# Fitting an antibody to bacterial ferredoxin

How does an antibody grip a surface where acidic side chains, exposed backbone and hydrophobic patches lie side by side? This site on a bacterial ferredoxin poses that problem: covering nonpolar surface is generally favorable, but polar groups stripped of water need new partners. Every structure and binding outcome here is a computational prediction, and none comes from an assay.

Target: MSIQKTPVIDLGCCNQCGVCIDVAPHVFKINDAGYVDILSLDSYEDDEDILEAVKNCPKDCISWE

Starting antibody Fv: VH: EVQLVQSGAEVKKPGASVKVSCKASGYTFTNFNMHWVRQAPGQGLEWIGYIWPYSGTTTYRRKFQGRVTMTADTSTSTVYMELSSLRSEDTAVYYCARLEVSRIAFPYWGQGTLVTVSS VL: DVQVTQSPSSLSASVGDRVTITCRSSQSALGYQGKYLLSWYLHKPGKAPQLLIYEASNRASGVPDRFSGSGSGTDFTLTISSLQPEDFATYYCQQAHESGITFGQGTKVEIK

Antibody residues are marked HC (heavy chain) or LC (light chain), and unmarked residues belong to the target. Numbering is sequential along each chain. Each mutant is made from the best design so far, called the parent, and compared with it.

## HC Y50N

Problem: What happens when a CDR-H2 tyrosine becomes a smaller asparagine?

Solution: The mutation is expected to enhance affinity, and the mutant becomes the parent. Tyrosine lies against target I30, D32, A33 and G34 and hydrogen-bonds to the N31 backbone. Asparagine trades all this for a bond to the D32 backbone. Among other shifts, HC L99 reaches Y35 and HC N33 loses its bond to G34. A compact, neutral amide may suit this loop better than a bulky ring.

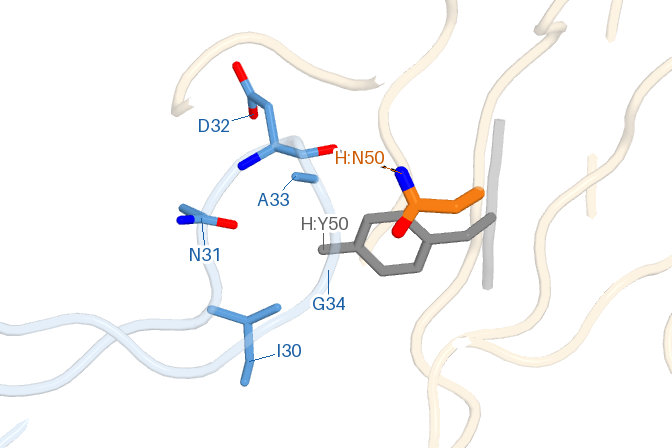
HC Y50N beside target I30 through G34, with the old side chain gray, the new one orange and target residues blue. Dashes in these pictures mark polar contacts in a single prediction; the text follows the consensus of the predictions, so the two can differ.

## HC N31H

Problem: How does histidine compare with asparagine in CDR-H1?

Solution: Predicted affinity rises, and HC H31 is carried forward. Histidine keeps the hydrogen bonds and packing with target N15 and Q16 while extending to C17. Its flat, polar ring probably covers the loop more fully. Elsewhere, LC E98 now sits near the similarly charged D37.

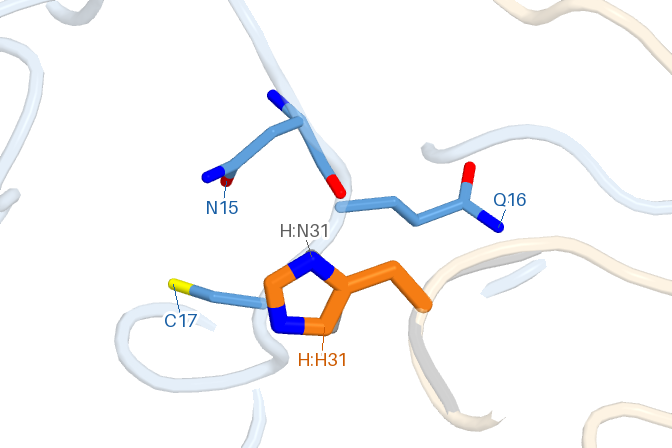
HC N31H with target N15, Q16 and C17.

## HC N50Y

Problem: What does tyrosine do on returning to CDR-H2 in this parent?

Solution: It is expected to reduce affinity, so asparagine stays. The ring recovers its old contacts along the target loop but gives up the D32 backbone bond, and HC N33 switches its hydrogen bond from Q16 to G34. Broader contact need not mean a better fit.

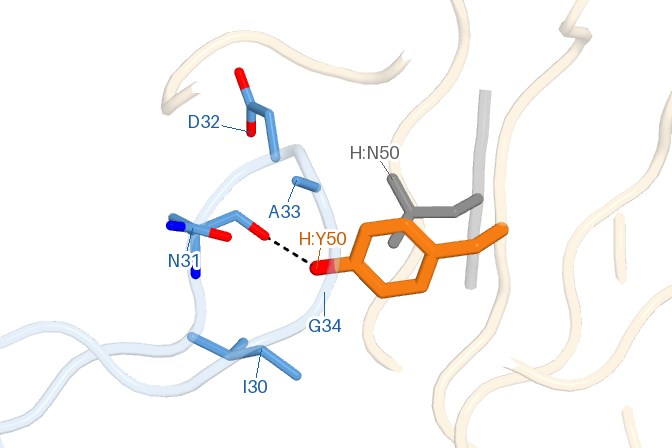
HC N50Y alongside target I30 through G34.

## HC N50Y + LC G100A

Problem: What if that tyrosine comes with an added methyl group in CDR-L3?

Solution: The pair is expected to reduce affinity sharply and is dropped. Tyrosine makes the same trade as before, while LC A100, like glycine, only grazes target D32 and A33. Hydrogen bonds from HC H31 to Q16 and HC H35 to A33 disappear. Since tyrosine alone costs less, alanine seems to add a penalty in this setting, perhaps by restricting the loop's shape.

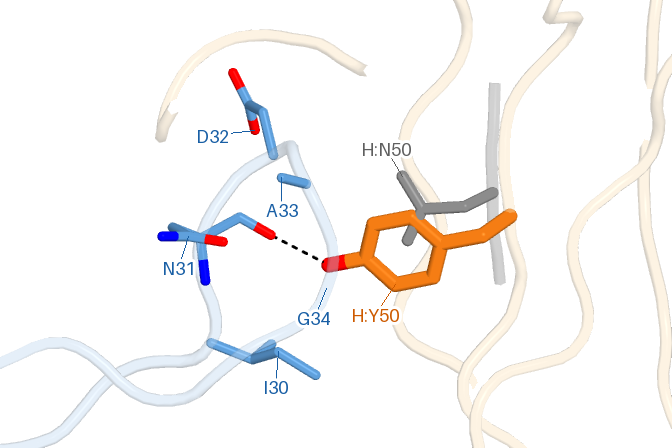
The pair's HC N50Y mutation with target I30 through G34.

## HC I104L

Problem: Does the position of a side-chain branch matter in CDR-H3?

Solution: Leucine is expected to reduce affinity, and the parent stands. Both isomers rest against target L11 and Y35, so local contacts do not explain the difference. HC W52 loses touch with Q16, which may reflect a subtle shift in seating.

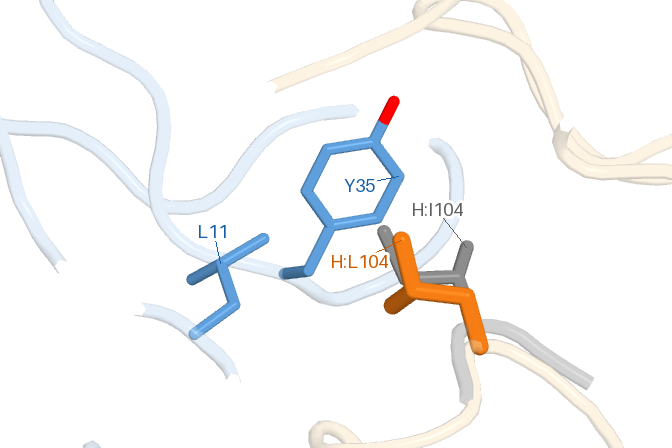
HC I104L next to target L11 and Y35.

## HC T59Y + LC H97D

Problem: What follows from an aromatic ring in CDR-H2 and an acid in CDR-L3?

Solution: Modelled affinity falls, and neither mutation is kept. HC T59 hydrogen-bonds to target D32, whereas tyrosine merely leans against it. LC position 97 remains at the fringe of A33 and Y35. The lost bond is a plausible cause, although this pair cannot separate the effects.

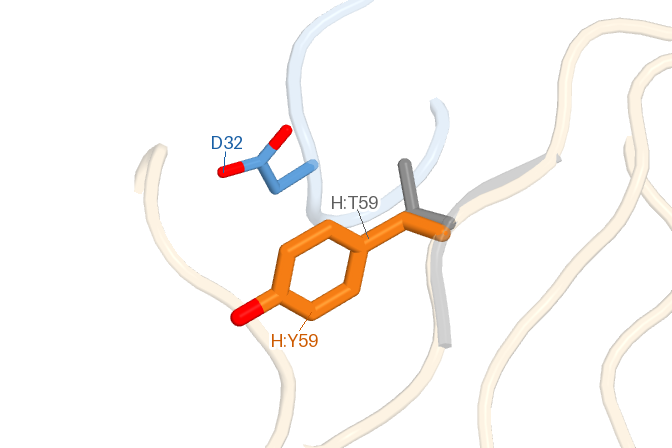
The pair's HC T59Y mutation beside target D32.

## HC T59Y

Problem: How does this tyrosine fare alone?

Solution: It too is expected to reduce affinity, so threonine remains. Contact with target D32 again survives without the hydrogen bond. Both side chains carry a hydroxyl, but threonine's shorter reach apparently puts it where the aspartate can use it.

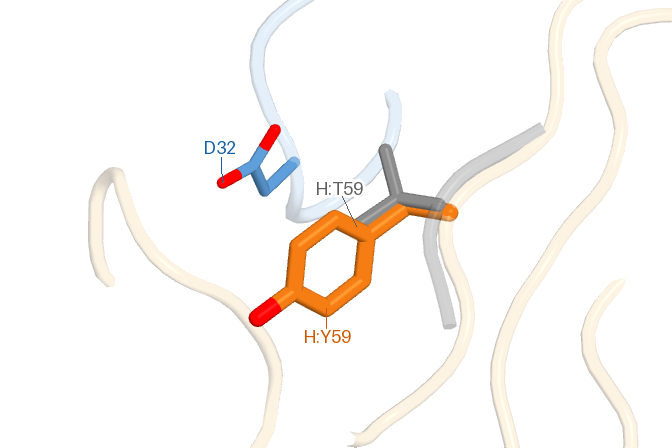
HC T59Y alone, with target D32.

## HC N50D

Problem: What happens when the CDR-H2 amide becomes a carboxylate of similar size?

Solution: A large reduction in affinity is predicted, and the parent is retained. The mutant cannot be placed reliably on the target, so its contacts are unknown. Asparagine bonds to the D32 backbone. Aspartate lacks its side-chain hydrogen-bond donor and would bring negative charge near an acid, and either could explain the loss.

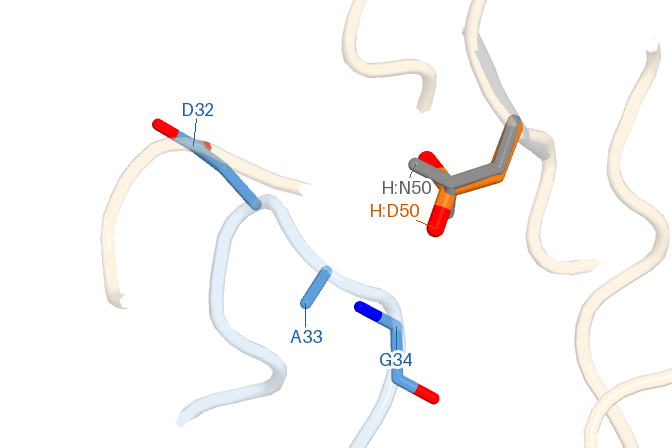
HC N50D laid onto the parent's pose, near target D32, A33 and G34.

## HC F32S

Problem: What is the effect of exchanging a CDR-H1 phenylalanine for serine?

Solution: Affinity is expected to stay about the same, and the parent is unchanged. Phenylalanine only brushes target N15 and Q16, and serine makes no lasting contact. LC Q33 gains a bond to the L11 backbone as HC H31 loses its bond to N15, possibly an even exchange.

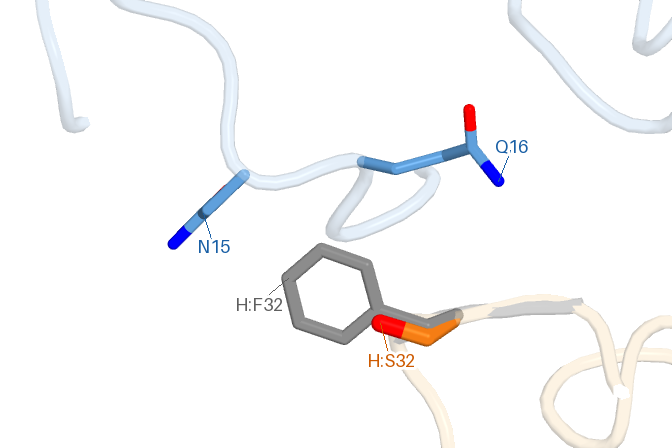
HC F32S near target N15 and Q16.

## HC H31S + LC E98S

Problem: How do serines in CDR-H1 and CDR-L3 perform together?

Solution: They are expected to reduce affinity and are set aside. HC S31 preserves the hydrogen bonds but loses histidine's packing against target N15, Q16 and C17. LC S98 keeps the N31 contact and D32 backbone bond while removing a negative charge near D37. The lost packing may outweigh that relief, though neither mutation is isolated.

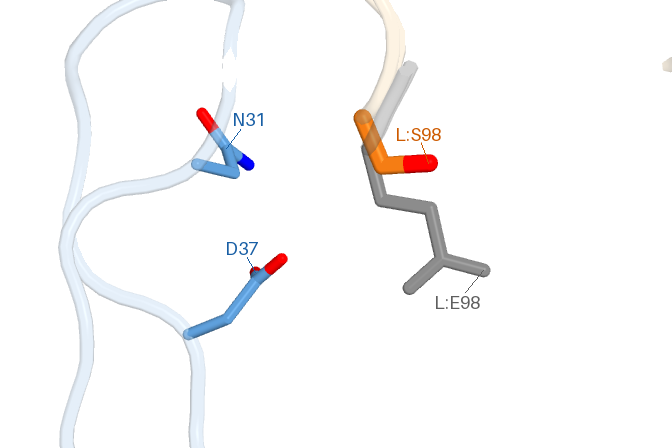
The pair's LC E98S mutation with target N31 and D37.

## HC V101L

Problem: What does a longer aliphatic side chain do here in CDR-H3?

Solution: Predicted affinity is essentially unchanged, so valine stays. Valine touches target L11 and Q16, while leucine leaves L11 and meets C14, N15, Q16 and Y35. The position seems to allow alternative ways of packing.

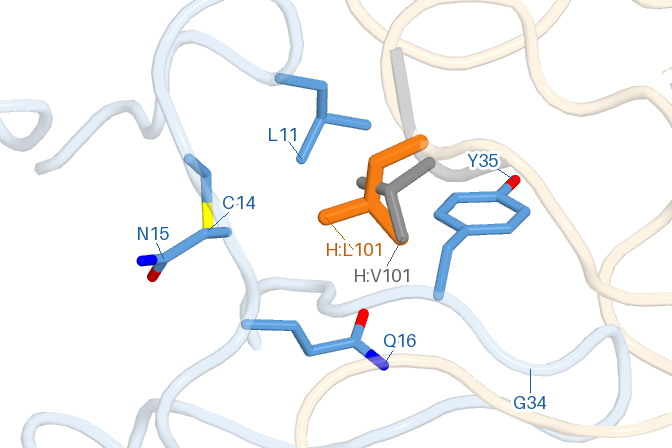
HC V101L among target L11, C14, N15, Q16, G34 and Y35.

## HC F32S + HC N33T

Problem: What comes of placing hydroxyl side chains next to each other in CDR-H1?

Solution: This mutant is expected to enhance affinity, and both mutations pass into the parent. HC T33 still lies against target G34 but bonds to its backbone, where asparagine bonds to Q16. HC S32 hardly reaches Q16, and LC I101 gains contact with A33. Because HC F32S alone is neutral, the gain probably comes from threonine, either by itself or helped by its smaller neighbor.

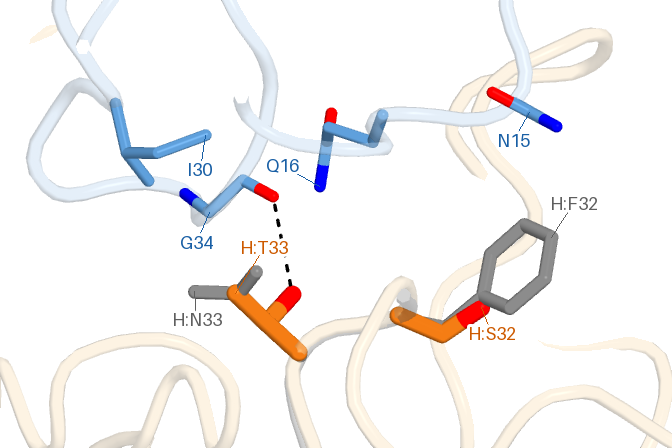
HC F32S + HC N33T with target N15, Q16, I30 and G34.

## HC H31D + HC T59Q

Problem: How does the site respond to aspartate in CDR-H1 and glutamine in CDR-H2?

Solution: Computed affinity drops, and the parent stands. HC D31 touches only target N15, giving up C17 and both the packing and the bond with Q16. HC Q59 contacts D32 without threonine's hydrogen bond. Both losses echo earlier mutants, but their shares are unknown.

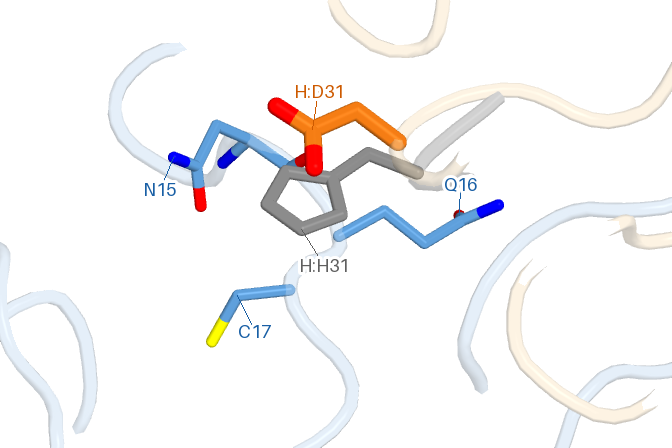
The pair's HC H31D mutation beside target N15, Q16 and C17.

## LC A56G

Problem: Does removing a methyl group from CDR-L2 matter?

Solution: No appreciable change in affinity is expected, and alanine is retained. Neither residue makes sustained contact with the target, which fits the neutral result.

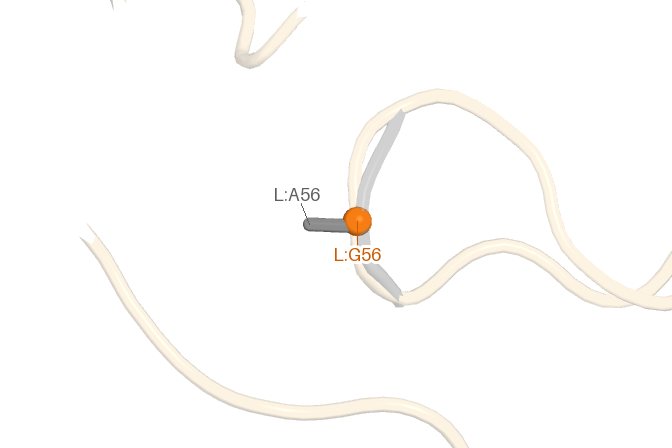
LC A56G, with no target residue near enough to draw.

## HC I104V

Problem: What happens when the CDR-H3 isoleucine is shortened?

Solution: Affinity is predicted to hold roughly level, and the parent keeps isoleucine. Valine retains target Y35 but no longer reaches L11. Since leucine touches both and fares worse, branching at the beta carbon, shared by valine and isoleucine, may matter more than reach.

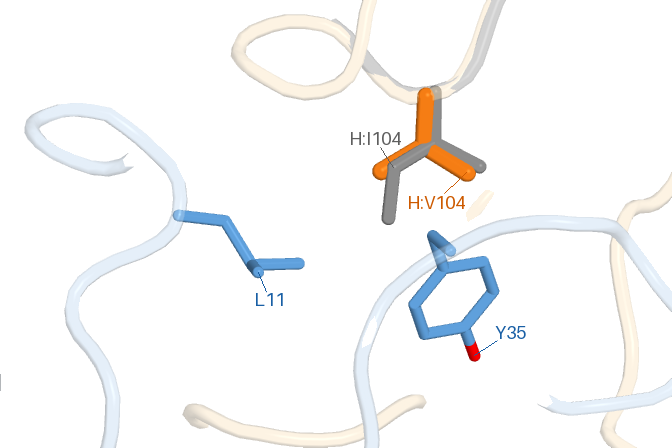
HC I104V with target L11 and Y35.

## LC S99D + LC G100L

Problem: What do added charge and bulk do in CDR-L3?

Solution: Together they are expected to reduce affinity greatly, and neither is adopted. The parent's small residues skim target D32 and, in glycine's case, A33. No dependable binding arrangement emerges for the mutant, so repulsion from D32 and crowding by leucine remain conjectures.

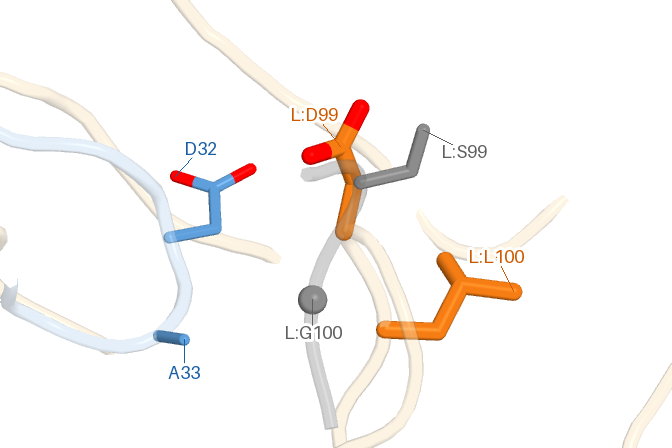
LC S99D + LC G100L near target D32 and A33.

## HC H31S + LC I101Y

Problem: How does a smaller CDR-H1 residue combine with a larger one in CDR-L3?

Solution: Predicted affinity falls steeply, leaving the parent in place. Serine again sheds the packing against target N15, Q16 and C17. LC Y101 keeps isoleucine's contact with A33 and adds a bond to its backbone, but HC H35 loses its own bond there. LC L37 also parts from Y35, and LC E98 loses its D32 backbone bond. The ring may displace its neighbors, though it is not tested alone.

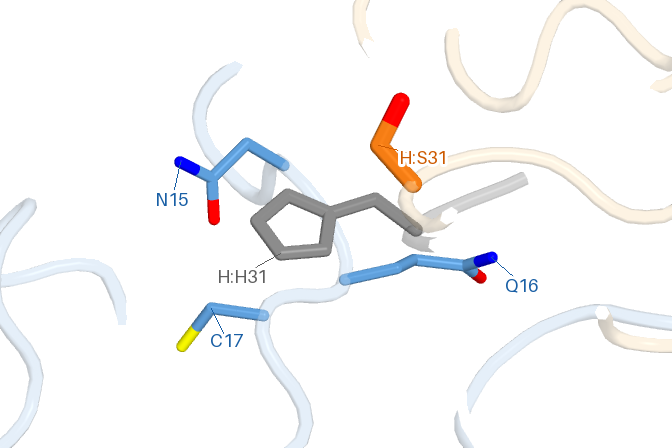
The pair's HC H31S mutation with target N15, Q16 and C17.

## HC H35S + HC L99H

Problem: What if histidine is removed from CDR-H1 and introduced in CDR-H3?

Solution: The exchange is expected to reduce affinity severely and is not kept. HC H99 takes over the bond to the target A33 backbone, while HC S35 makes no stable contact. Leucine's packing against G34 and Y35 vanishes, although HC T33 gains a bond to Q16. Relocating a hydrogen bond apparently cannot replace the original pair's combined polar and nonpolar fit.

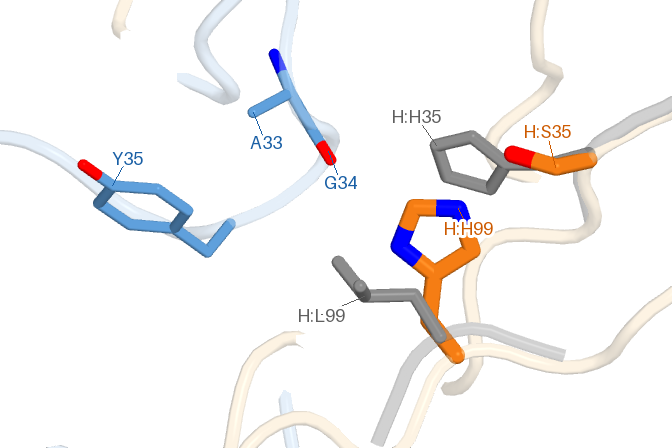
HC H35S + HC L99H beside target A33, G34 and Y35.

## HC N31H + HC F32S + HC N33T + HC Y50N

The best design overall carries these mutations. Together they are expected to enhance affinity greatly over the start, although confidence in the modelled interface is moderate.

Final design: VH: EVQLVQSGAEVKKPGASVKVSCKASGYTFTHSTMHWVRQAPGQGLEWIGNIWPYSGTTTYRRKFQGRVTMTADTSTSTVYMELSSLRSEDTAVYYCARLEVSRIAFPYWGQGTLVTVSS VL: DVQVTQSPSSLSASVGDRVTITCRSSQSALGYQGKYLLSWYLHKPGKAPQLLIYEASNRASGVPDRFSGSGSGTDFTLTISSLQPEDFATYYCQQAHESGITFGQGTKVEIK

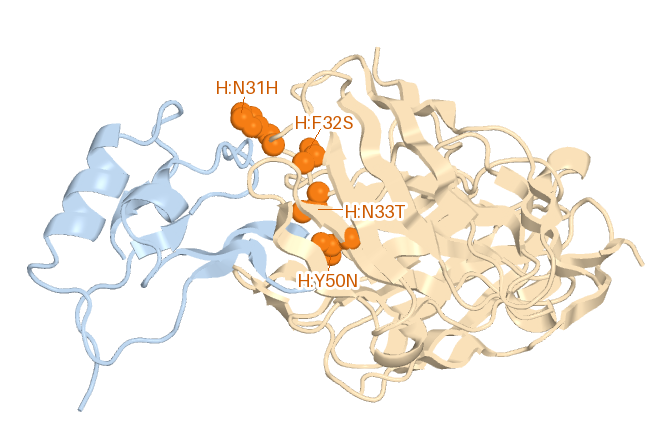
The whole final complex, with the target pale blue, the antibody pale orange and side chains that differ from the start as orange spheres.

## What this target wants

The predictions favor compact, neutral hydrogen-bonding residues around the target's D32 to G34 stretch: HC N50 and HC T59 for D32, HC H35 for the A33 backbone, and HC T33, accompanied by HC S32, for the G34 backbone. A polar ring at HC H31 is favored for covering N15 through C17.

Around L11 and Y35, the preferred design uses aliphatic side chains at HC L99, HC V101 and HC I104. HC position 101 tolerates leucine, while HC position 104 appears to prefer beta branching. HC W52 covers G18, I21 and I30, HC Y54 bonds to D22, and LC Y32 bonds to the I9 backbone, but no mutant tests these aromatics.

The predictions disfavor tyrosine or aspartate at HC position 50 and replacements of HC T59 that lose its hydrogen bond. Added bulk or negative charge at LC positions 99 to 101 also looks risky, though that evidence comes from paired mutations.